# Refining a minibinder against the antitoxin HigA-1

The target is the bacterial antitoxin HigA-1.

Target sequence: MAKKKKKQKDPSLLIHPGEILKSEFLDPMGISMYRLAKSIGVPQTRISNICLGRTSITADTALRLGKFFNMEPEFWSNLQTRYEFDLVLIENGDMLDGIETYQAA

Starting binder sequence: MRLSASEKRRAMELYLIFLLSKIRIKRKVRRHIRENGGKLTREFYEEAIREVERLKKENPELSEEQRNELFAVVREYYEKYGQ

Co-folded model of the target and the binder:
């Protein structure tokens, strides 16, 4: 029997930024998805899809959330980028093994 | 006193680490409770506390409040569901 040694990231480490928006911001602050969407001038479905993990936080949404929560918009962009990297690595944990790092000297 | 641009970026990075760690801990604890008949075993609690101590050591710049909240997450679940 061949031993399977997979160096995949644990999928339970995958955190969509919408989960953070919902569980660490909206829920503790008592702000509904409807109230947030109205406040930042976007369709409610944009917020609901983000919170359900169906769609990304775009730069436009990150700027609006940054203004609303009085935070750097990069907070949301960085969470989205981390999620996207993690997702790729979960699917293809060894994809980088054949790439040699450039050696300048 | 105002934070420089690099200090603001570092503070944001630490806050990200804190929030992600908190969610991961909650997921692990909730899964154990679900898989263990609605109970959090003492063995799992002790292992979770050791994991938080490891995170604290790896991230010495986390604030005292952030570190205390991570321990509190585990402790509060154990107070409610512990055996």

All structures here are computed rather than measured, so every effect on binding should be read as a prediction.

## The target's N-terminal loop and nearby glutamates

Round 1 makes the change R27M in the starting binder, which is the first baseline. Predicted affinity falls sharply. R27, on the binder's first helix, hydrogen bonds to the backbone of target S12 and L14, lies against target I15 and forms a salt bridge with target E19. Methionine has neither the charge nor the hydrogen bond donors for that role. It settles against target I15 and R82 with the binder in a different pose, which suggests that arginine's polar contacts help to position the helix.

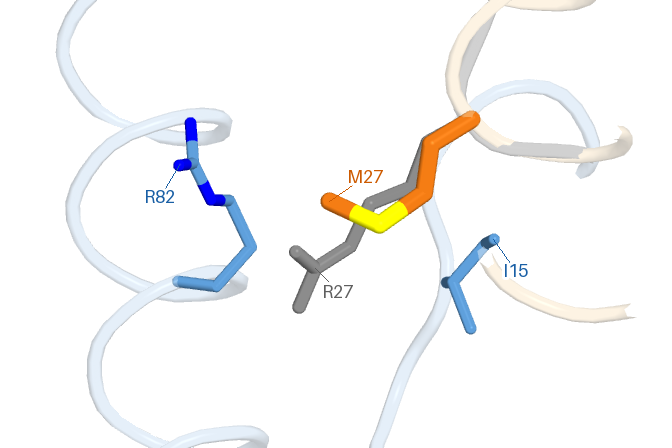
R27M is shown near target I15 and R82, with the old binder laid onto the new pose, the old side chain in gray, the new one in orange and target residues in blue. Only one of the repeated predictions is pictured each time, with dashes for its possible hydrogen bonds; the text goes by what most predictions agree on, which may be fewer bonds.

Round 2 tries L19A/K22M/R27Q, which the calculation strongly disfavors. Binder L19 rests on target E24 and F75, whereas alanine hardly reaches E24. Binder M22 stays beside E24 but cannot form lysine's salt bridge, and Q27 gives up arginine's polar bonds for a glancing contact with target I15. The binder shifts, and its R24 comes off I15. Any of these losses could contribute, and the starting design remains the baseline.

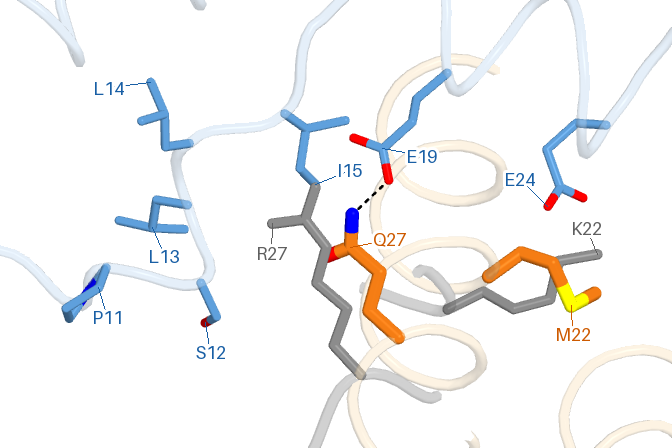
R27Q and K22M are shown with target residues P11 to I15, E19 and E24.

## Along the binder's first helix

In round 3 the change is L16I, and predicted affinity rises. Binder L16 touches target F75, N78 and L79. Isoleucine keeps the hydrophobic partners F75 and L79, while binder L20 loses its own contact with L79. A side chain that branches closer to the backbone may fit this surface better, but the contacts do not explain the gain. L16I is carried into the baseline.

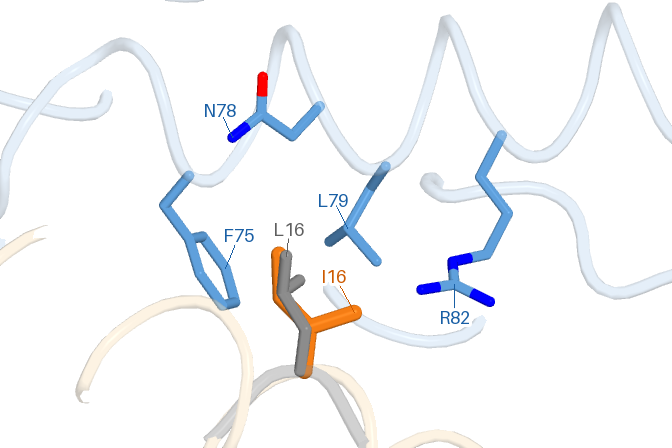
L16I is shown beside target F75, N78, L79 and R82.

Round 4 introduces V29A and leaves predicted affinity about where it was. Position 29 lies on the binder's first helix, but neither valine nor alanine makes a lasting contact with the target, so there is presumably little for the interface to lose. The baseline keeps V29.

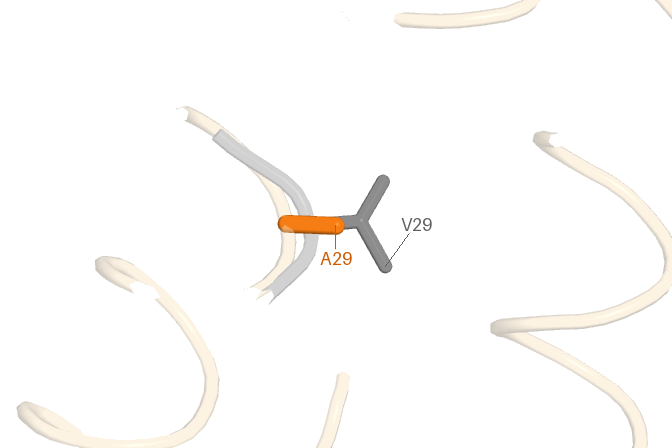
V29A is shown with no target residue close enough to be drawn.

I16E, the change in round 5, is disfavored by the calculation. Glutamate meets the same target residues as isoleucine, F75 and L79, but brings a charged group to hydrophobic neighbors that cannot replace the water around it. That mismatch is a likely cause. Elsewhere, binder L20 regains target L79, and binder R24 loses its hydrogen bond to the backbone of target L13.

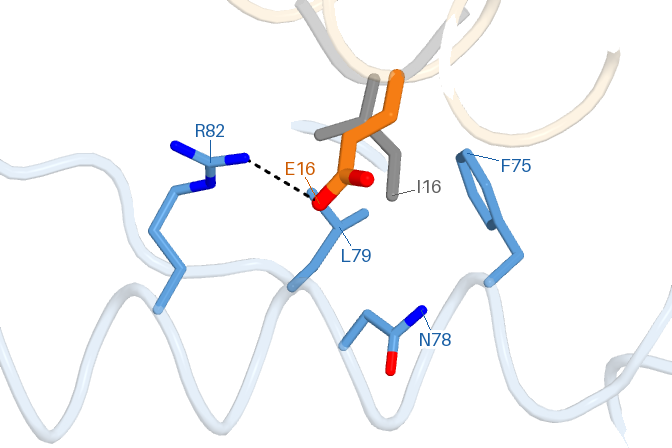
I16E is shown with target F75, N78, L79 and R82.

Round 6 combines L19I/K26R/R27L, and predicted affinity falls. Binder I19 retains target E24 and F75 but no longer touches target I20. R26 keeps lysine's salt bridge to E24 and adds one to target E19. L27, however, exchanges arginine's backbone hydrogen bonds and salt bridge for packing against target I15 and R82, and the binder adopts another pose. Reaching E19 from position 26 apparently does not make up for the rest of the set.

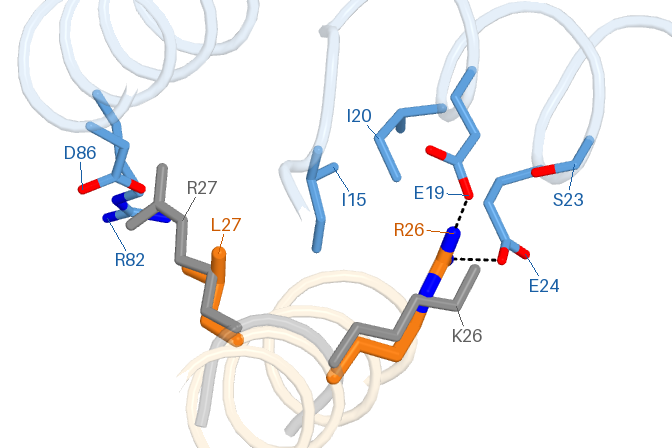
R27L and K26R are shown near target I15, E19, E24 and R82, with the old binder laid onto the new pose.

With I16L/L20F/I23L in round 7, predicted affinity falls steeply. Binder L16 still meets target F75 and L79, F20 adds L79 to its target neighbors I15 and R82, and L23 keeps target I15 and I20 while trading E19 for E24. Binder Y15 gains target F25, but binder R24 loses its hydrogen bond to target L13. Undoing round 3 probably accounts for some of the cost, although the shares cannot be separated. Keeping every side chain hydrophobic is no guarantee of an equally good fit.

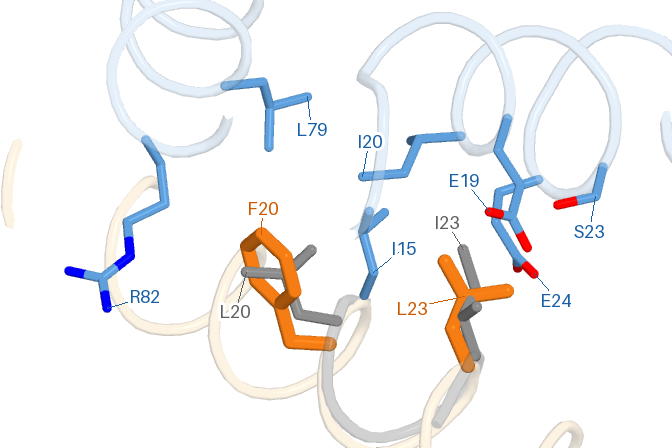
I23L and L20F are shown among target I15, E19, I20, E24, L79 and R82.

Round 8 tests K8R/M12A/L20Q, a set the calculation disfavors. Binder K8 has no stable partner, and arginine in its place forms a salt bridge with target E72. Against that gain, binder M12 covers target E74 and F75 while alanine only grazes F75, and the polar Q20 keeps target I15 but loses R82. The lost packing plausibly outweighs the new charge pair.

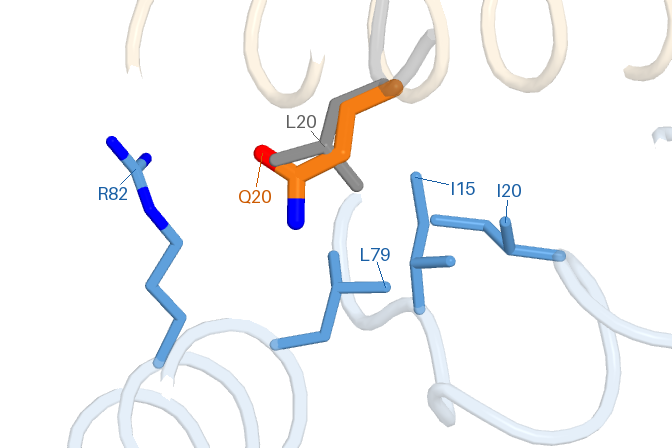
L20Q is shown with target I15, I20, L79 and R82.

## Around target I15 and R82

Round 9 makes the single change R27F. It is strongly disfavored by the calculation. The bonds to target S12, L14 and E19 disappear, and the ring lies against target I15, L79 and R82 in a rearranged complex. As with methionine in round 1, hydrophobic contact seems a poor substitute for a group that can both donate hydrogen bonds and pair with a glutamate.

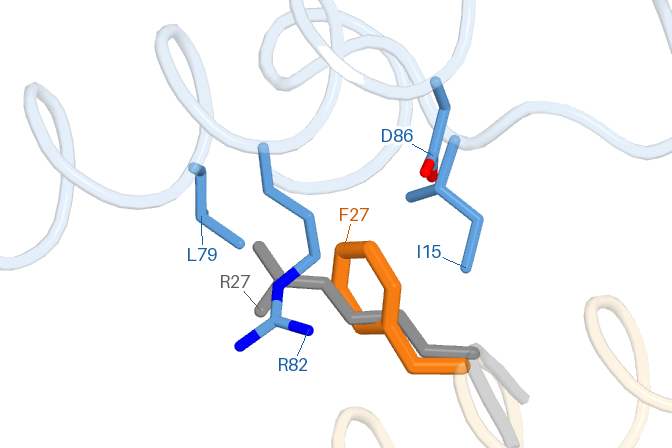
R27F is shown near target I15, L79, R82 and D86, with the old binder laid onto the new pose.

After L20I in round 10, predicted affinity is essentially unchanged. Isoleucine sits against target I15 and R82 just as leucine does. The swap that helps at binder position 16 is thus neutral one helical turn away, so its value appears to depend on the local surface. The baseline keeps L20.

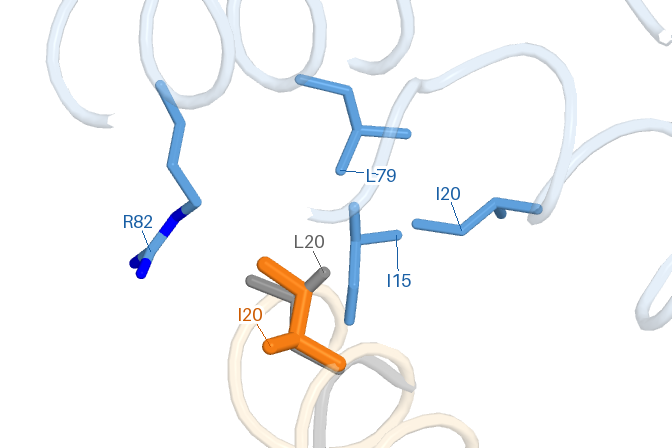
L20I is shown beside target I15, I20, L79 and R82.

Round 11 brings R9L/I23Q/R27W, and predicted affinity falls a long way. Binder position 9 has no persistent target contact with either residue. Q23 places a polar amide beside target I15 and I20, and touches L79 instead of E19. The bulky W27 makes none of arginine's bonds and merely brushes target R82 and D86. As the binder shifts, its L20 leaves R82 and its R24 loses the hydrogen bond to target L13. The loss of R27 is a likely contributor, though it is not isolated here.

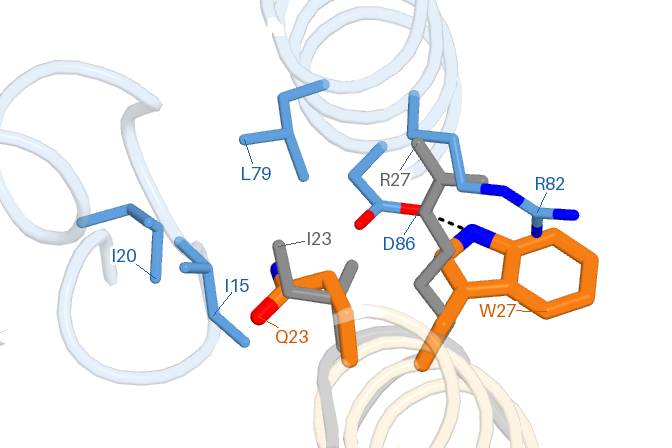
I23Q and R27W are shown near target I15, I20, L79, R82 and D86, with the old binder laid onto the new pose.

Round 12 tries L20Y, which the calculation neither favors nor disfavors. Tyrosine preserves leucine's contacts with target I15 and R82 and extends to target I20 and L79. The site seems to have room for a ring, yet the wider contact brings no predicted benefit, and L20 stays. This also cautions against blaming the size of F20 alone for round 7.

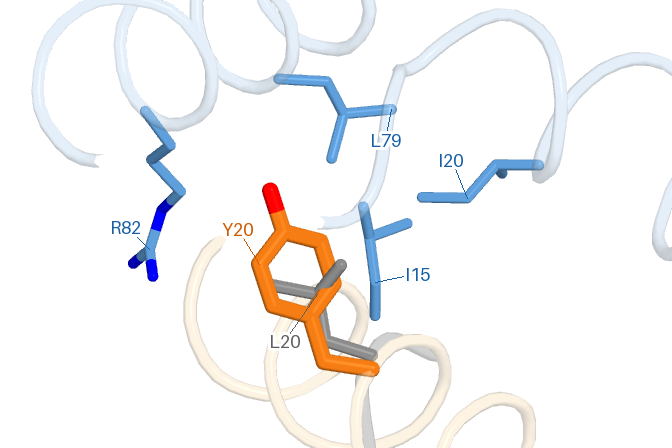
L20Y is shown with target I15, I20, L79 and R82.

## The ends and middle of the contact helix

R31K follows in round 13, and predicted affinity holds about level. The change preserves a positive charge one turn beyond binder R27, where neither side chain engages the target consistently. It is not carried forward.

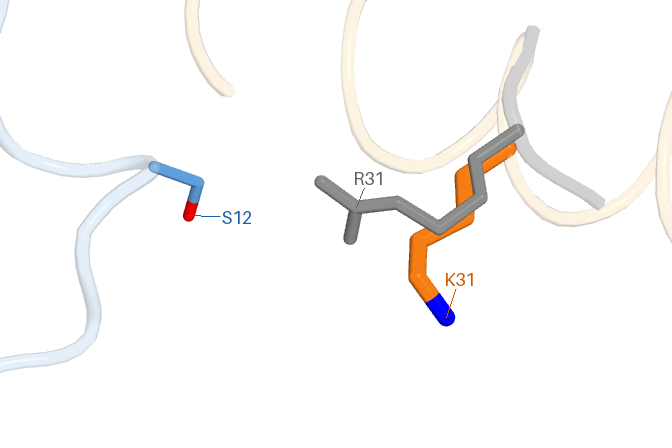
R31K is shown with target S12.

In round 14, M12N makes predicted affinity fall. Binder M12 spans target E74 and F75, whereas the shorter, polar asparagine reaches only F75. Binder L20 picks up target L79 without offsetting the loss. Together with the alanine in round 8, this suggests that position 12 needs a sizable nonpolar side chain against the F75 ring and its surroundings.

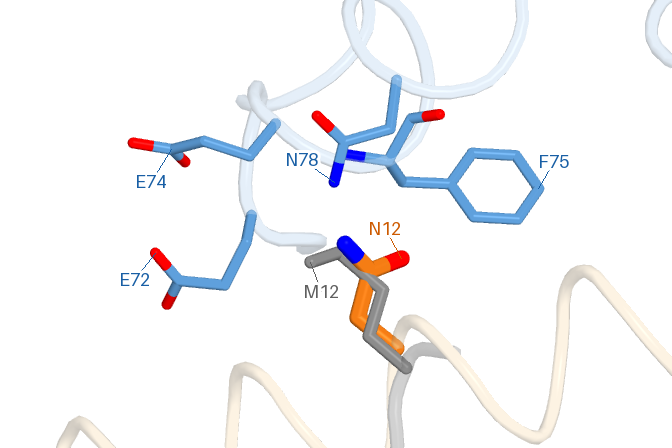
M12N is shown beside target E72, E74, F75 and N78.

Round 15 applies I16V/L20G/R27N, and the calculation disfavors it heavily. The variant cannot be placed reliably on the target, so its contacts are unknown. All three side chains shrink at sites that, in the baseline, meet target F75 and L79, I15 and R82, and S12, L14 and E19, respectively. Glycine also tends to destabilize helices, which may compound the loss.

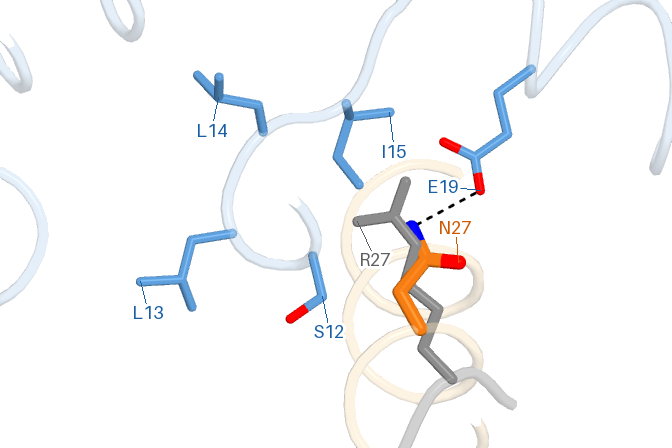
R27N is shown with target S12, L13, L14, I15 and E19.

For L20V/K26L/R27Q in round 16, the result is a large fall in predicted affinity. The neutral L26 and Q27 lose the salt bridges to target E24 and E19, and arginine's backbone hydrogen bonds go too. The binder sits differently, with its V20 on target F75, away from I15 and R82. Binder Q27 leans on I15, which L26 scarcely touches. The displacement fits the idea that the charged residues keep the helix in register.

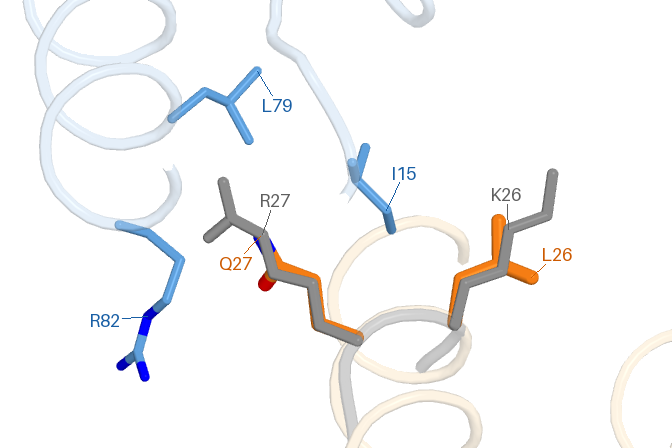
R27Q and K26L are shown near target I15, L79 and R82, with the old binder laid onto the new pose.

## Around target F25 and F75

Round 17 introduces M12I/Y15W/L19F, and the calculation favors it. Binder I12 keeps target E74 and F75 and adds E72. W15 remains on F75 but gives up tyrosine's contact with target M71. F19 retains target I20, E24 and F75 and also reaches F25. New salt bridges join binder K8 to target E72 and binder E13 to target R82. Larger rings may suit this aromatic patch, but no single change can take the credit. All three enter the baseline.

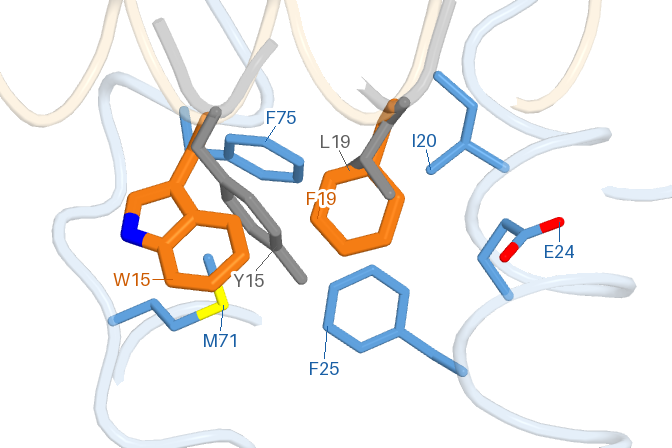
L19F and Y15W are shown among target I20, E24, F25, M71 and F75.

Round 18 makes F19H/L20I/R27P, and predicted affinity falls sharply. No dependable pose emerges, so any explanation rests on the old contacts. Histidine is more polar than the phenylalanine that meets target F25 and F75. Proline cannot bond to target S12, L14 and E19 as arginine does, and it may distort the binder's helix. L20I, neutral on the earlier baseline, is the least likely cause. The set is dropped.

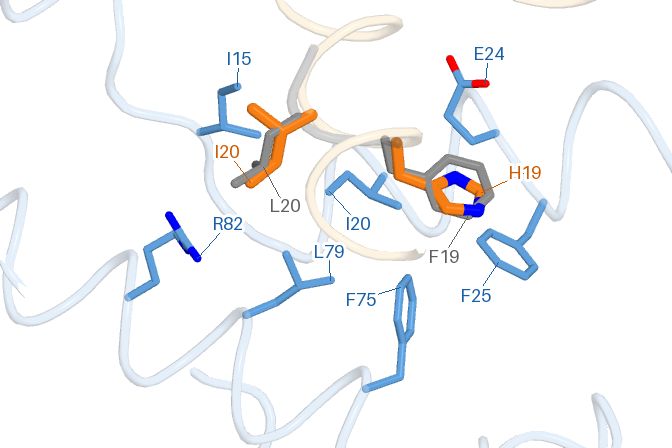
F19H and L20I are shown near target I15, I20, F25, F75 and L79, with the variant laid onto the earlier design's pose.

## The interface as a whole

The best design is the baseline from round 17, which carries M12I/Y15W/L16I/L19F. Its predicted affinity is far above that of the starting binder, and its interface is modeled with confidence.

Final binder sequence: MRLSASEKRRAIELWIIFFLSKIRIKRKVRRHIRENGGKLTREFYEEAIREVERLKKENPELSEEQRNELFAVVREYYEKYGQ

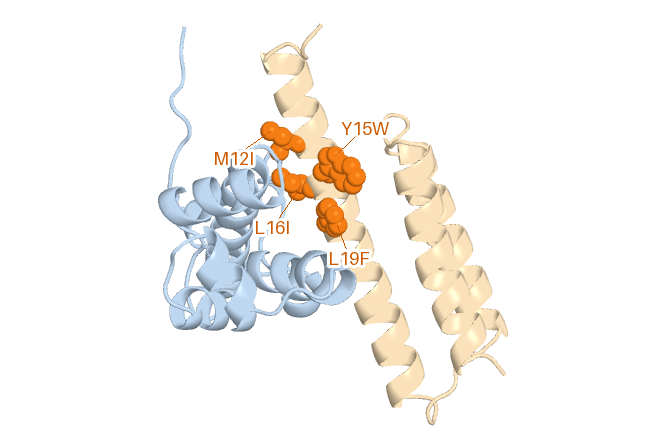
The whole final complex is shown with the target in pale blue, the binder in pale orange and the side chains that differ from the start as orange spheres.

Against HigA-1, the predictions favor a contact helix with a hydrophobic middle and charged residues toward both ends. Binder positions 12, 15, 16 and 19 gather around target F75. Isoleucine is the best of the residues tried at 16, while I12, W15 and F19 are favored as a group. Position 20, beside target I15 and R82, accepts leucine, isoleucine or tyrosine about equally. I23 is worth retaining against target I15, although it is changed only in combinations.

Among the polar contacts, the clearest preference is for arginine at binder position 27, bonded to the backbone of target S12 and L14 and paired with E19. Every variant lacking it is disfavored. The favored model also has binder R24 bonded to the backbone of target L13, binder K22 and K26 paired with target E24, and binder K8 and E13 paired with target E72 and R82, though none of these is tested alone.

The predictions argue against replacing R27, even with a residue that offers more packing, against a negative charge at position 16, and against a small or polar side chain at position 12. Modest changes at binder positions 29 and 31, which lack lasting target contacts, offer no predicted gain.